The surface this nanobody covered, on large ribosomal subunit protein uL6, was one face of a helix together with the loops beside it. The helix offered a mix of greasy and polar side chains, and the loops added prolines and charged residues. All structures and outcomes described here are a structural model's predictions, plausible but untested by experiment.

Target sequence: MAYKASSIIRGMIEGVTNGFIKELNIVGVGYKAAVAGKNLNLALGFSHPVNLPIPTGITVETPKPTIIIIKGIDKEQVGQFAALIRSYKMPEPYLGKGILYKDEKIIRKAGKAAGK

Starting nanobody: QVQLVESGGGLVQPGGSLRLSCAASRSISSMVLVGWYRQAPGKERESVASHKLFGIINYADSVKGRFTISRDNAKNTVYLQMNSLKPEDTAVYYCTTGEMYSDLASWGQGTQVTVSS

Residues are numbered sequentially along each chain, without an antibody numbering scheme. At the start, the binder's CDR2 residues Lys52, Leu53, Phe54 and Ile56 gathered around target Leu84. Binder Val32 lay against target Ala83, binder Met100 lay against target Gly79 and Gln80, and framework Asp61 hydrogen-bonded to target His48. Each candidate was compared with its parent, the best design up to that point.

## Candidate 1: K52M/F54Q

K52M/F54Q versus the parent: far weaker predicted binding. Binder Lys52 had packed against target Leu84, Ser87 and Tyr88, and binder Phe54 against target Gln80, Phe81 and Leu84. With a charge and an aromatic ring both removed, the model could not place the nanobody reliably. This pair alone could not show which loss mattered.

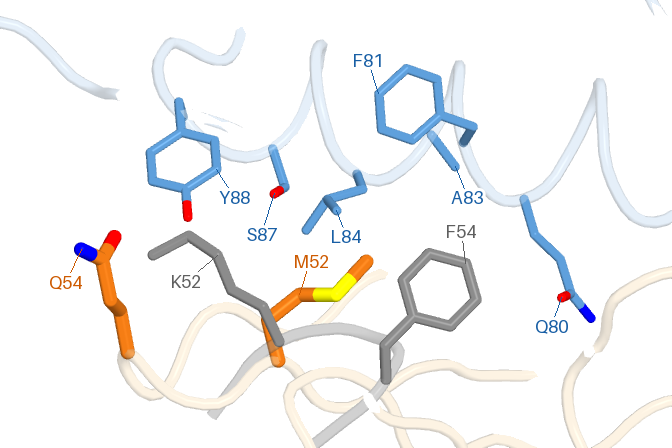
K52M/F54Q near target Gln80, Phe81, Leu84, Ser87 and Tyr88, with old side chains in gray, new ones in orange and target residues in blue. Dashes in these pictures mark polar contacts in a single prediction; only those that persist from model to model count as bonds in the text.

## Candidate 2: K52M

Introducing K52M alone brought a steep decline in predicted binding. Again no dependable pose emerged, so this change was damaging by itself. Methionine keeps much of lysine's length but lacks its charged tip, which suggested that the site beside target Ser87 and Tyr88 needed a polar group.

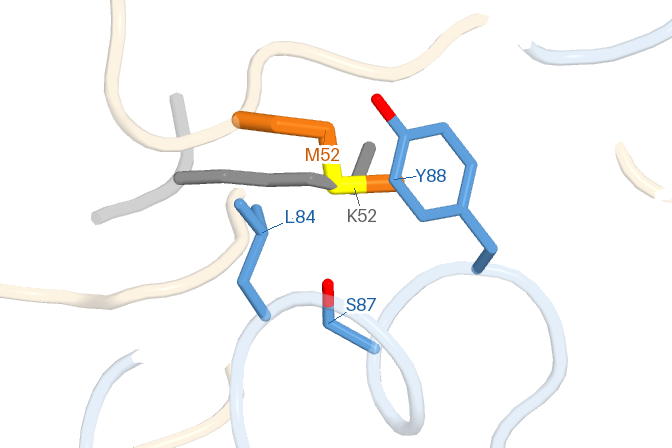
K52M beside target Leu84, Ser87 and Tyr88.

## Candidate 3: D103T

Checked in silico, D103T looked like an upgrade. In CDR3, Asp103 had only grazed target Arg86 and Glu104, whereas Thr103 formed a backbone hydrogen bond with Arg86. Removing a negative charge near the target's glutamate may have let the loop settle closer. This candidate became the parent.

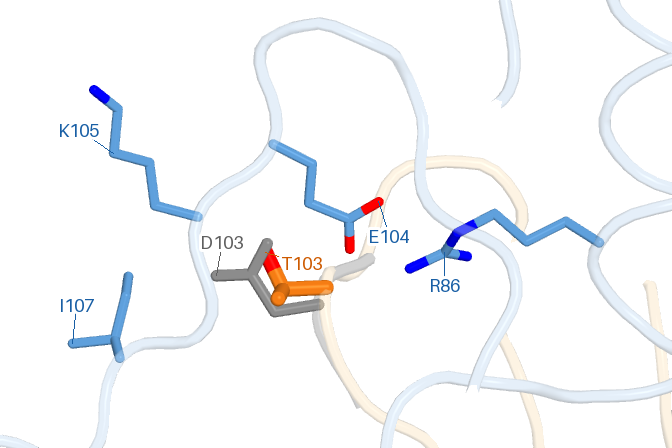
D103T among target Arg86, Glu104, Lys105 and Ile107.

## Candidate 4: E99W

As a result of E99W, predicted affinity dropped sharply. Binder Glu99 had made only slight contact with target Arg86 and Met90, yet the tryptophan version had no convincing pose. So little contact hardly explained the loss, though a bulky ring might have disturbed the shape of CDR3.

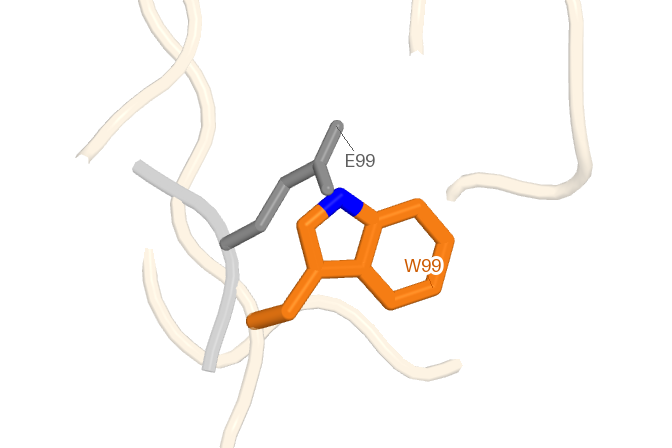
E99W, with no target residue near enough to be drawn.

## Candidate 5: I56W/T103G

With I56W/T103G, binding was expected to be much poorer. Binder Ile56 had rested on target Leu84, and binder Thr103 had made the backbone hydrogen bond to target Arg86, but neither contact could be followed in the uncertain complex. Tryptophan might have crowded the helix, or glycine loosened CDR3; the two effects were not separated.

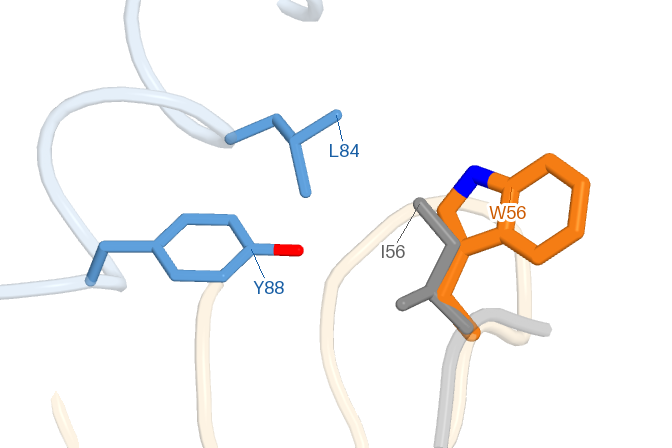
I56W near target Leu84 and Tyr88, with the variant laid onto the parent's pose.

## Candidate 6: E99R

For E99R, the model expected binding to fall. Binder Arg99 still brushed target Arg86 but lost glutamate's faint contact with target Met90. Reversing the charge near an arginine was plausibly unfavorable. Since neutral tryptophan had also fared badly, the acid may have helped through longer-range attraction or by supporting its own loop.

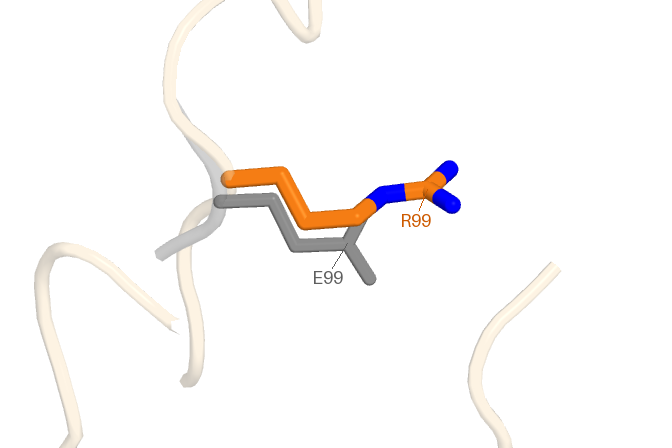
E99R, with no target residue within drawing range.

## Candidate 7: I56A

I56A against the parent: much weaker in the prediction. Cutting binder Ile56 back to a methyl group left no trustworthy pose. Its packing on target Leu84 was probably important, as alanine is too short to cover the same hydrophobic surface.

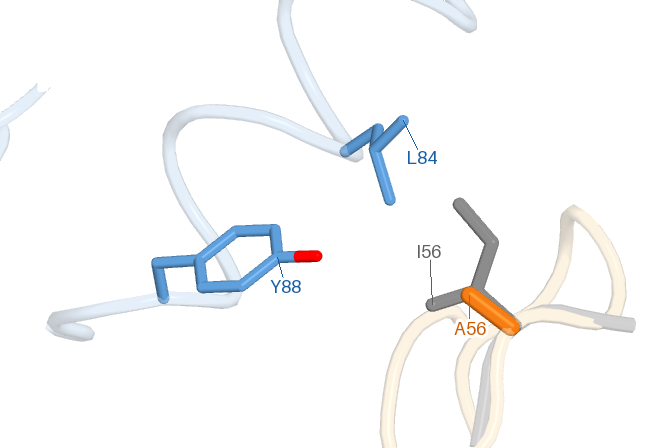
I56A near target Leu84 and Tyr88, superimposed on the parent's pose.

## Candidate 8: N58L

Introducing N58L gave a decline in modelled binding. Binder Leu58 packed against target Tyr88, which asparagine had scarcely reached, and binder Lys52 gained a hydrogen bond to the backbone of target Ser87. However, binder Phe54 lost its packing on target Gln80. The new contacts may have come at the price of shifting CDR2.

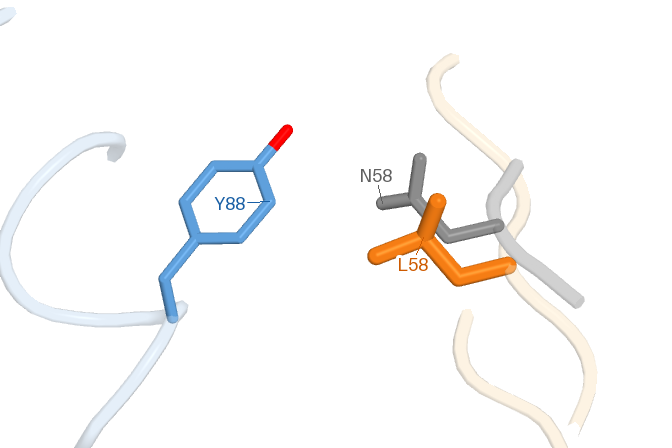
N58L next to target Tyr88.

## Candidate 9: M100L

On computational inspection, M100L looked like a downgrade. Binder Met100 had packed on target Gln80 and Ala83 and made a backbone hydrogen bond with target Tyr101; leucine kept only Gln80. Three other binder contacts also went: Phe54 with target Gln80, Asp61 with target His48, and Leu104 with target Pro93. A shorter, branched side chain apparently fitted less well than flexible methionine.

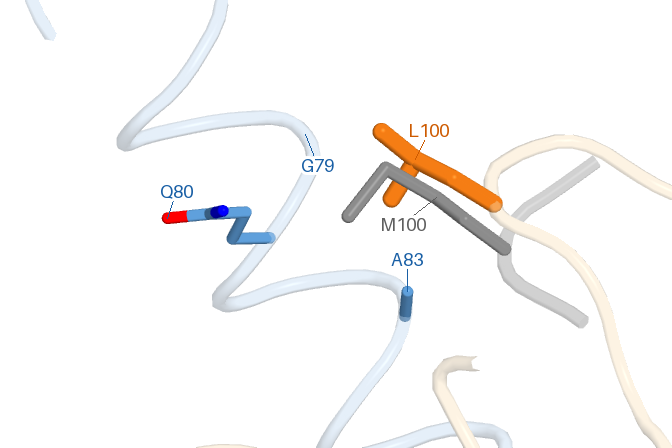
M100L against target Gly79, Gln80 and Ala83.

## Candidate 10: K52H/G98A

As a result of K52H/G98A, predicted affinity increased. Binder His52 kept lysine's packing on target Leu84, Ser87 and Tyr88 and added a hydrogen bond to Ser87. Binder Ala98 packed on target Met90, which glycine had hardly touched, although binder Met100 lost its backbone hydrogen bond to target Tyr101. A polar ring and an added methyl group each suited their surroundings, but neither could be credited alone. Both were carried forward.

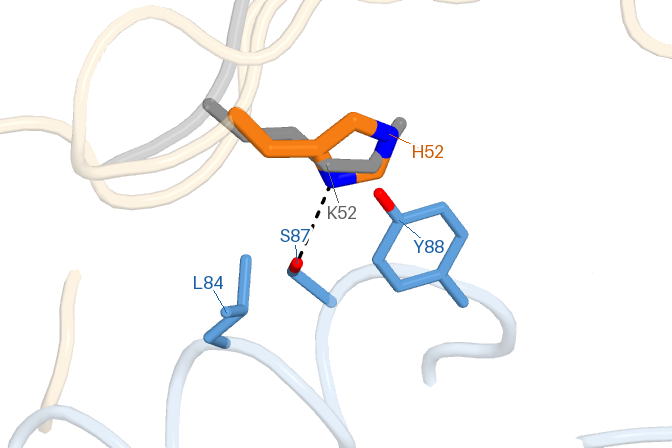
The K52H change beside target Leu84, Ser87 and Tyr88.

## Candidate 11: L53W

If L53W was made, the model anticipated far poorer binding. Binder Leu53 had touched both target Gln80 and Leu84, while tryptophan packed only on Gln80, and neighboring Phe54 lost its own Gln80 contact. The large ring seemed unable to sit where leucine had, and may have displaced its neighbor.

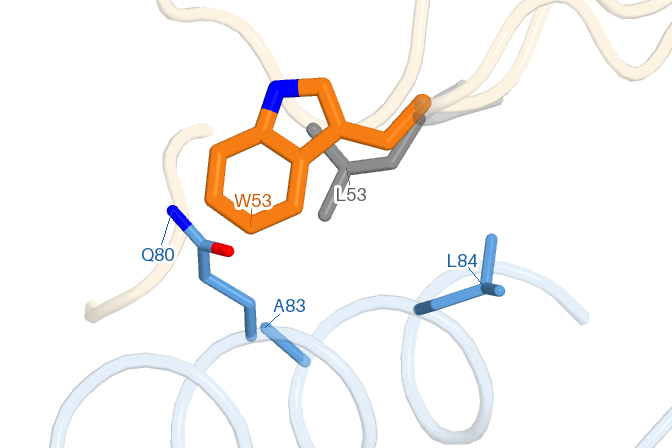
L53W near target Gln80, Ala83 and Leu84.

## Candidate 12: N58P

For N58P, binding was predicted to fall steeply. In the current parent, binder Asn58 hydrogen-bonded to target Tyr88; with proline, the binding arrangement became uncertain. Like leucine, proline lacks the side-chain amide, and it also restricts the backbone, which may explain its heavier penalty.

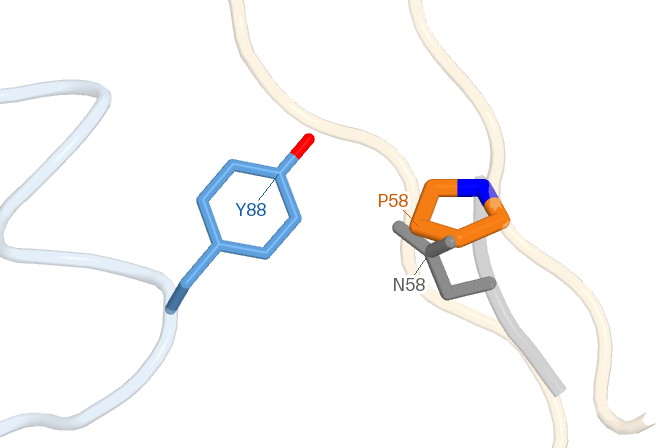
N58P beside target Tyr88.

## Candidate 13: F54K

F54K compared with the parent: far weaker computed binding. Binder Phe54 had lain across target Gln80 and Leu84, and lysine yielded no reliable complex. A flexible, charged chain was probably a poor substitute for a flat hydrophobic ring over the leucine.

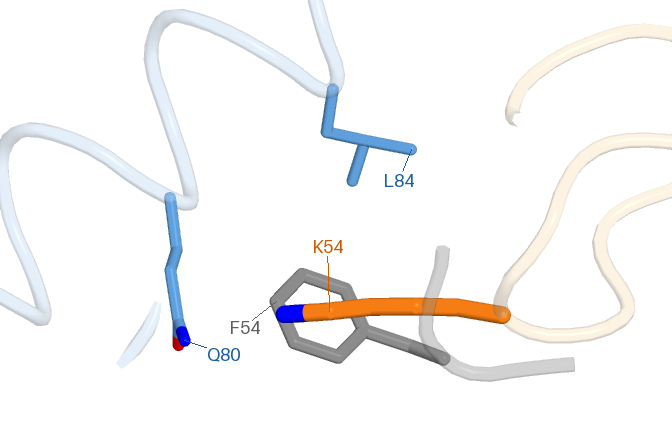
F54K near target Gln80 and Leu84.

## Candidate 14: F54T

Introducing F54T led to a large decline in predicted binding. Small, uncharged threonine also left the pose unresolved, so lysine's charge was unlikely to be the whole problem. Both results pointed to a need for phenylalanine's broad nonpolar surface against target Gln80 and Leu84.

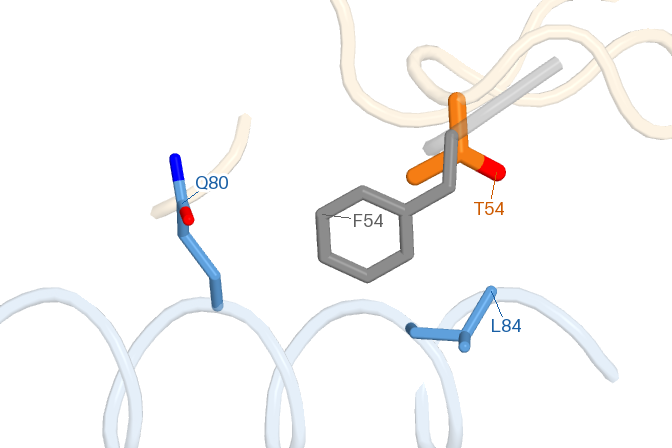
F54T near target Gln80 and Leu84, overlaid on the parent's pose.

## Candidate 15: I56V

Assessed in silico, I56V looked like a major downgrade. Binder Val56 no longer packed on target Leu84 and merely skimmed target Tyr88. Valine is only one carbon smaller than isoleucine, so this result and the alanine one suggested that the side chain needed its full reach.

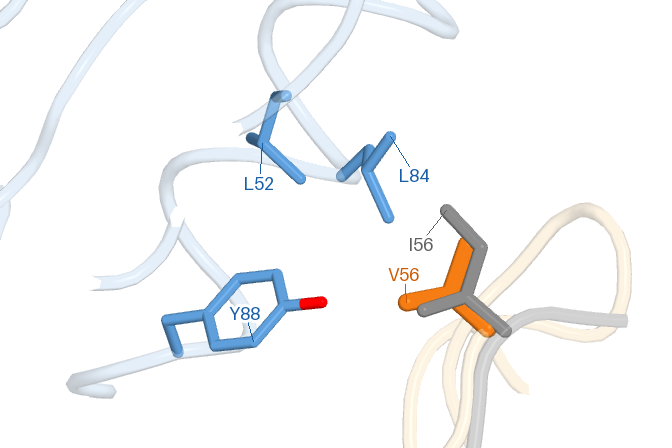
I56V among target Leu52, Leu84 and Tyr88.

## Candidate 16: L104Y

With L104Y, modelled affinity increased. Binder Leu104 had packed on target Pro91 and Pro93; tyrosine kept both and added target Glu92 and Ile106. Next door, binder Thr103 gained packing on target Pro91 and a hydrogen bond to target Glu104. Aromatic rings often pack well against prolines, and this loop evidently had room for one. The candidate became the new parent.

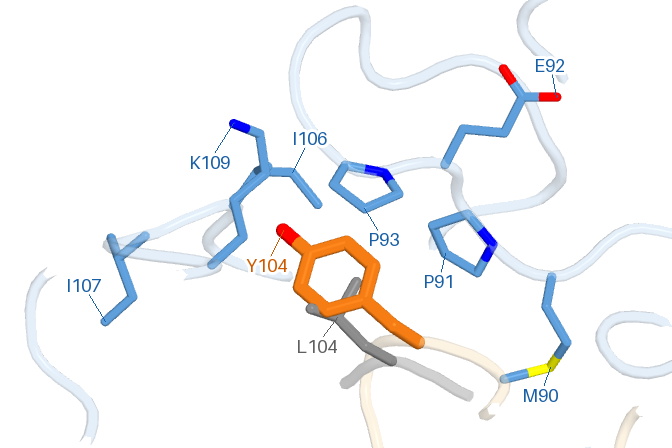
L104Y by target Pro91, Glu92, Pro93 and Ile106.

## Candidate 17: H52R

If H52R was made, binding was likely to be poorer, according to the model. Binder Arg52 retained histidine's contacts and added a hydrogen bond to the backbone of target Ser87, while binder Val32 gained packing on target Ala83. But binder Asn58 lost both its hydrogen bond and its packing with target Tyr88, and binder Ser47 came away from target Phe46. Arginine supplied a polar tip, but its length may have unsettled these contacts.

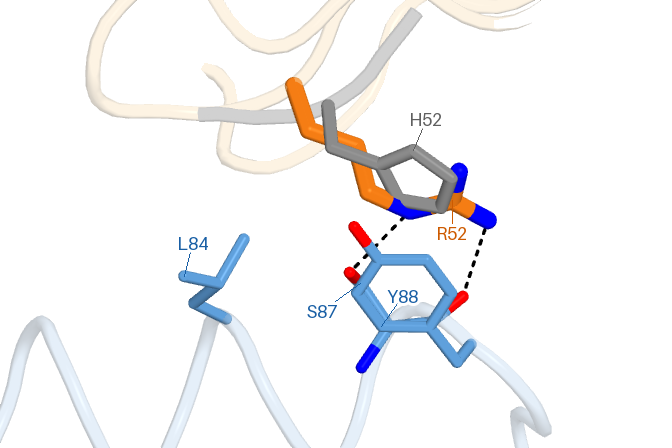
H52R beside target Leu84, Ser87 and Tyr88.

## The resulting design

The best design was candidate 16, carrying K52H/G98A/D103T/L104Y. Its predicted binding was far better than that of the starting nanobody, and its interface was modelled with confidence.

Final sequence: QVQLVESGGGLVQPGGSLRLSCAASRSISSMVLVGWYRQAPGKERESVASHHLFGIINYADSVKGRFTISRDNAKNTVYLQMNSLKPEDTAVYYCTTAEMYSTYASWGQGTQVTVSS

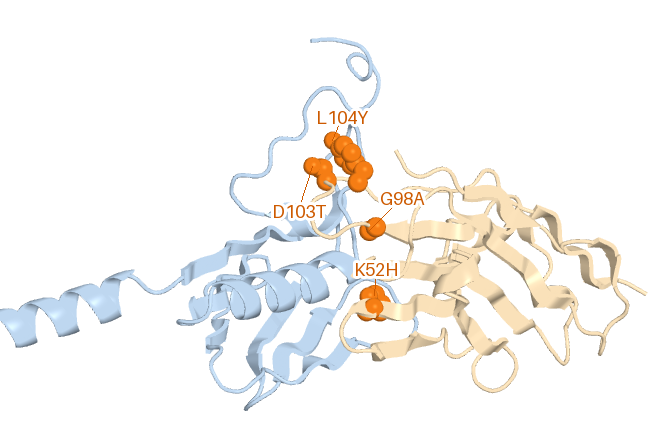
The whole final complex, with the target in pale blue, the binder in pale orange and side chains that differ from the start as orange spheres.

## What this target wanted

On the helix, the predictions favored a closely fitted hydrophobic cluster of binder Leu53, Phe54 and Ile56 around target Leu84, with Met100 over target Gln80 and Ala83. Beside it they favored compact polar side chains: binder His52 bonding to target Ser87, and binder Asn58 to target Tyr88. Framework Ser47 and Asp61, which were never varied, met the target loop from Phe46 to His48.

In CDR3, they favored threonine at 103, bonding with target Arg86 and Glu104, and tyrosine at 104 against the target's proline-containing loop. Alanine at 98 packed on target Met90, though it was tested only alongside His52, and Glu99 was preferred despite its sparse contacts.

The predictions argued against shrinking Ile56, putting polar residues at 54, tryptophan at 53 or 99, arginine at 52 or 99, methionine at 52, leucine at 58 or 100, and proline at 58. An added contact was no guarantee of better predicted binding when established contacts were lost with it.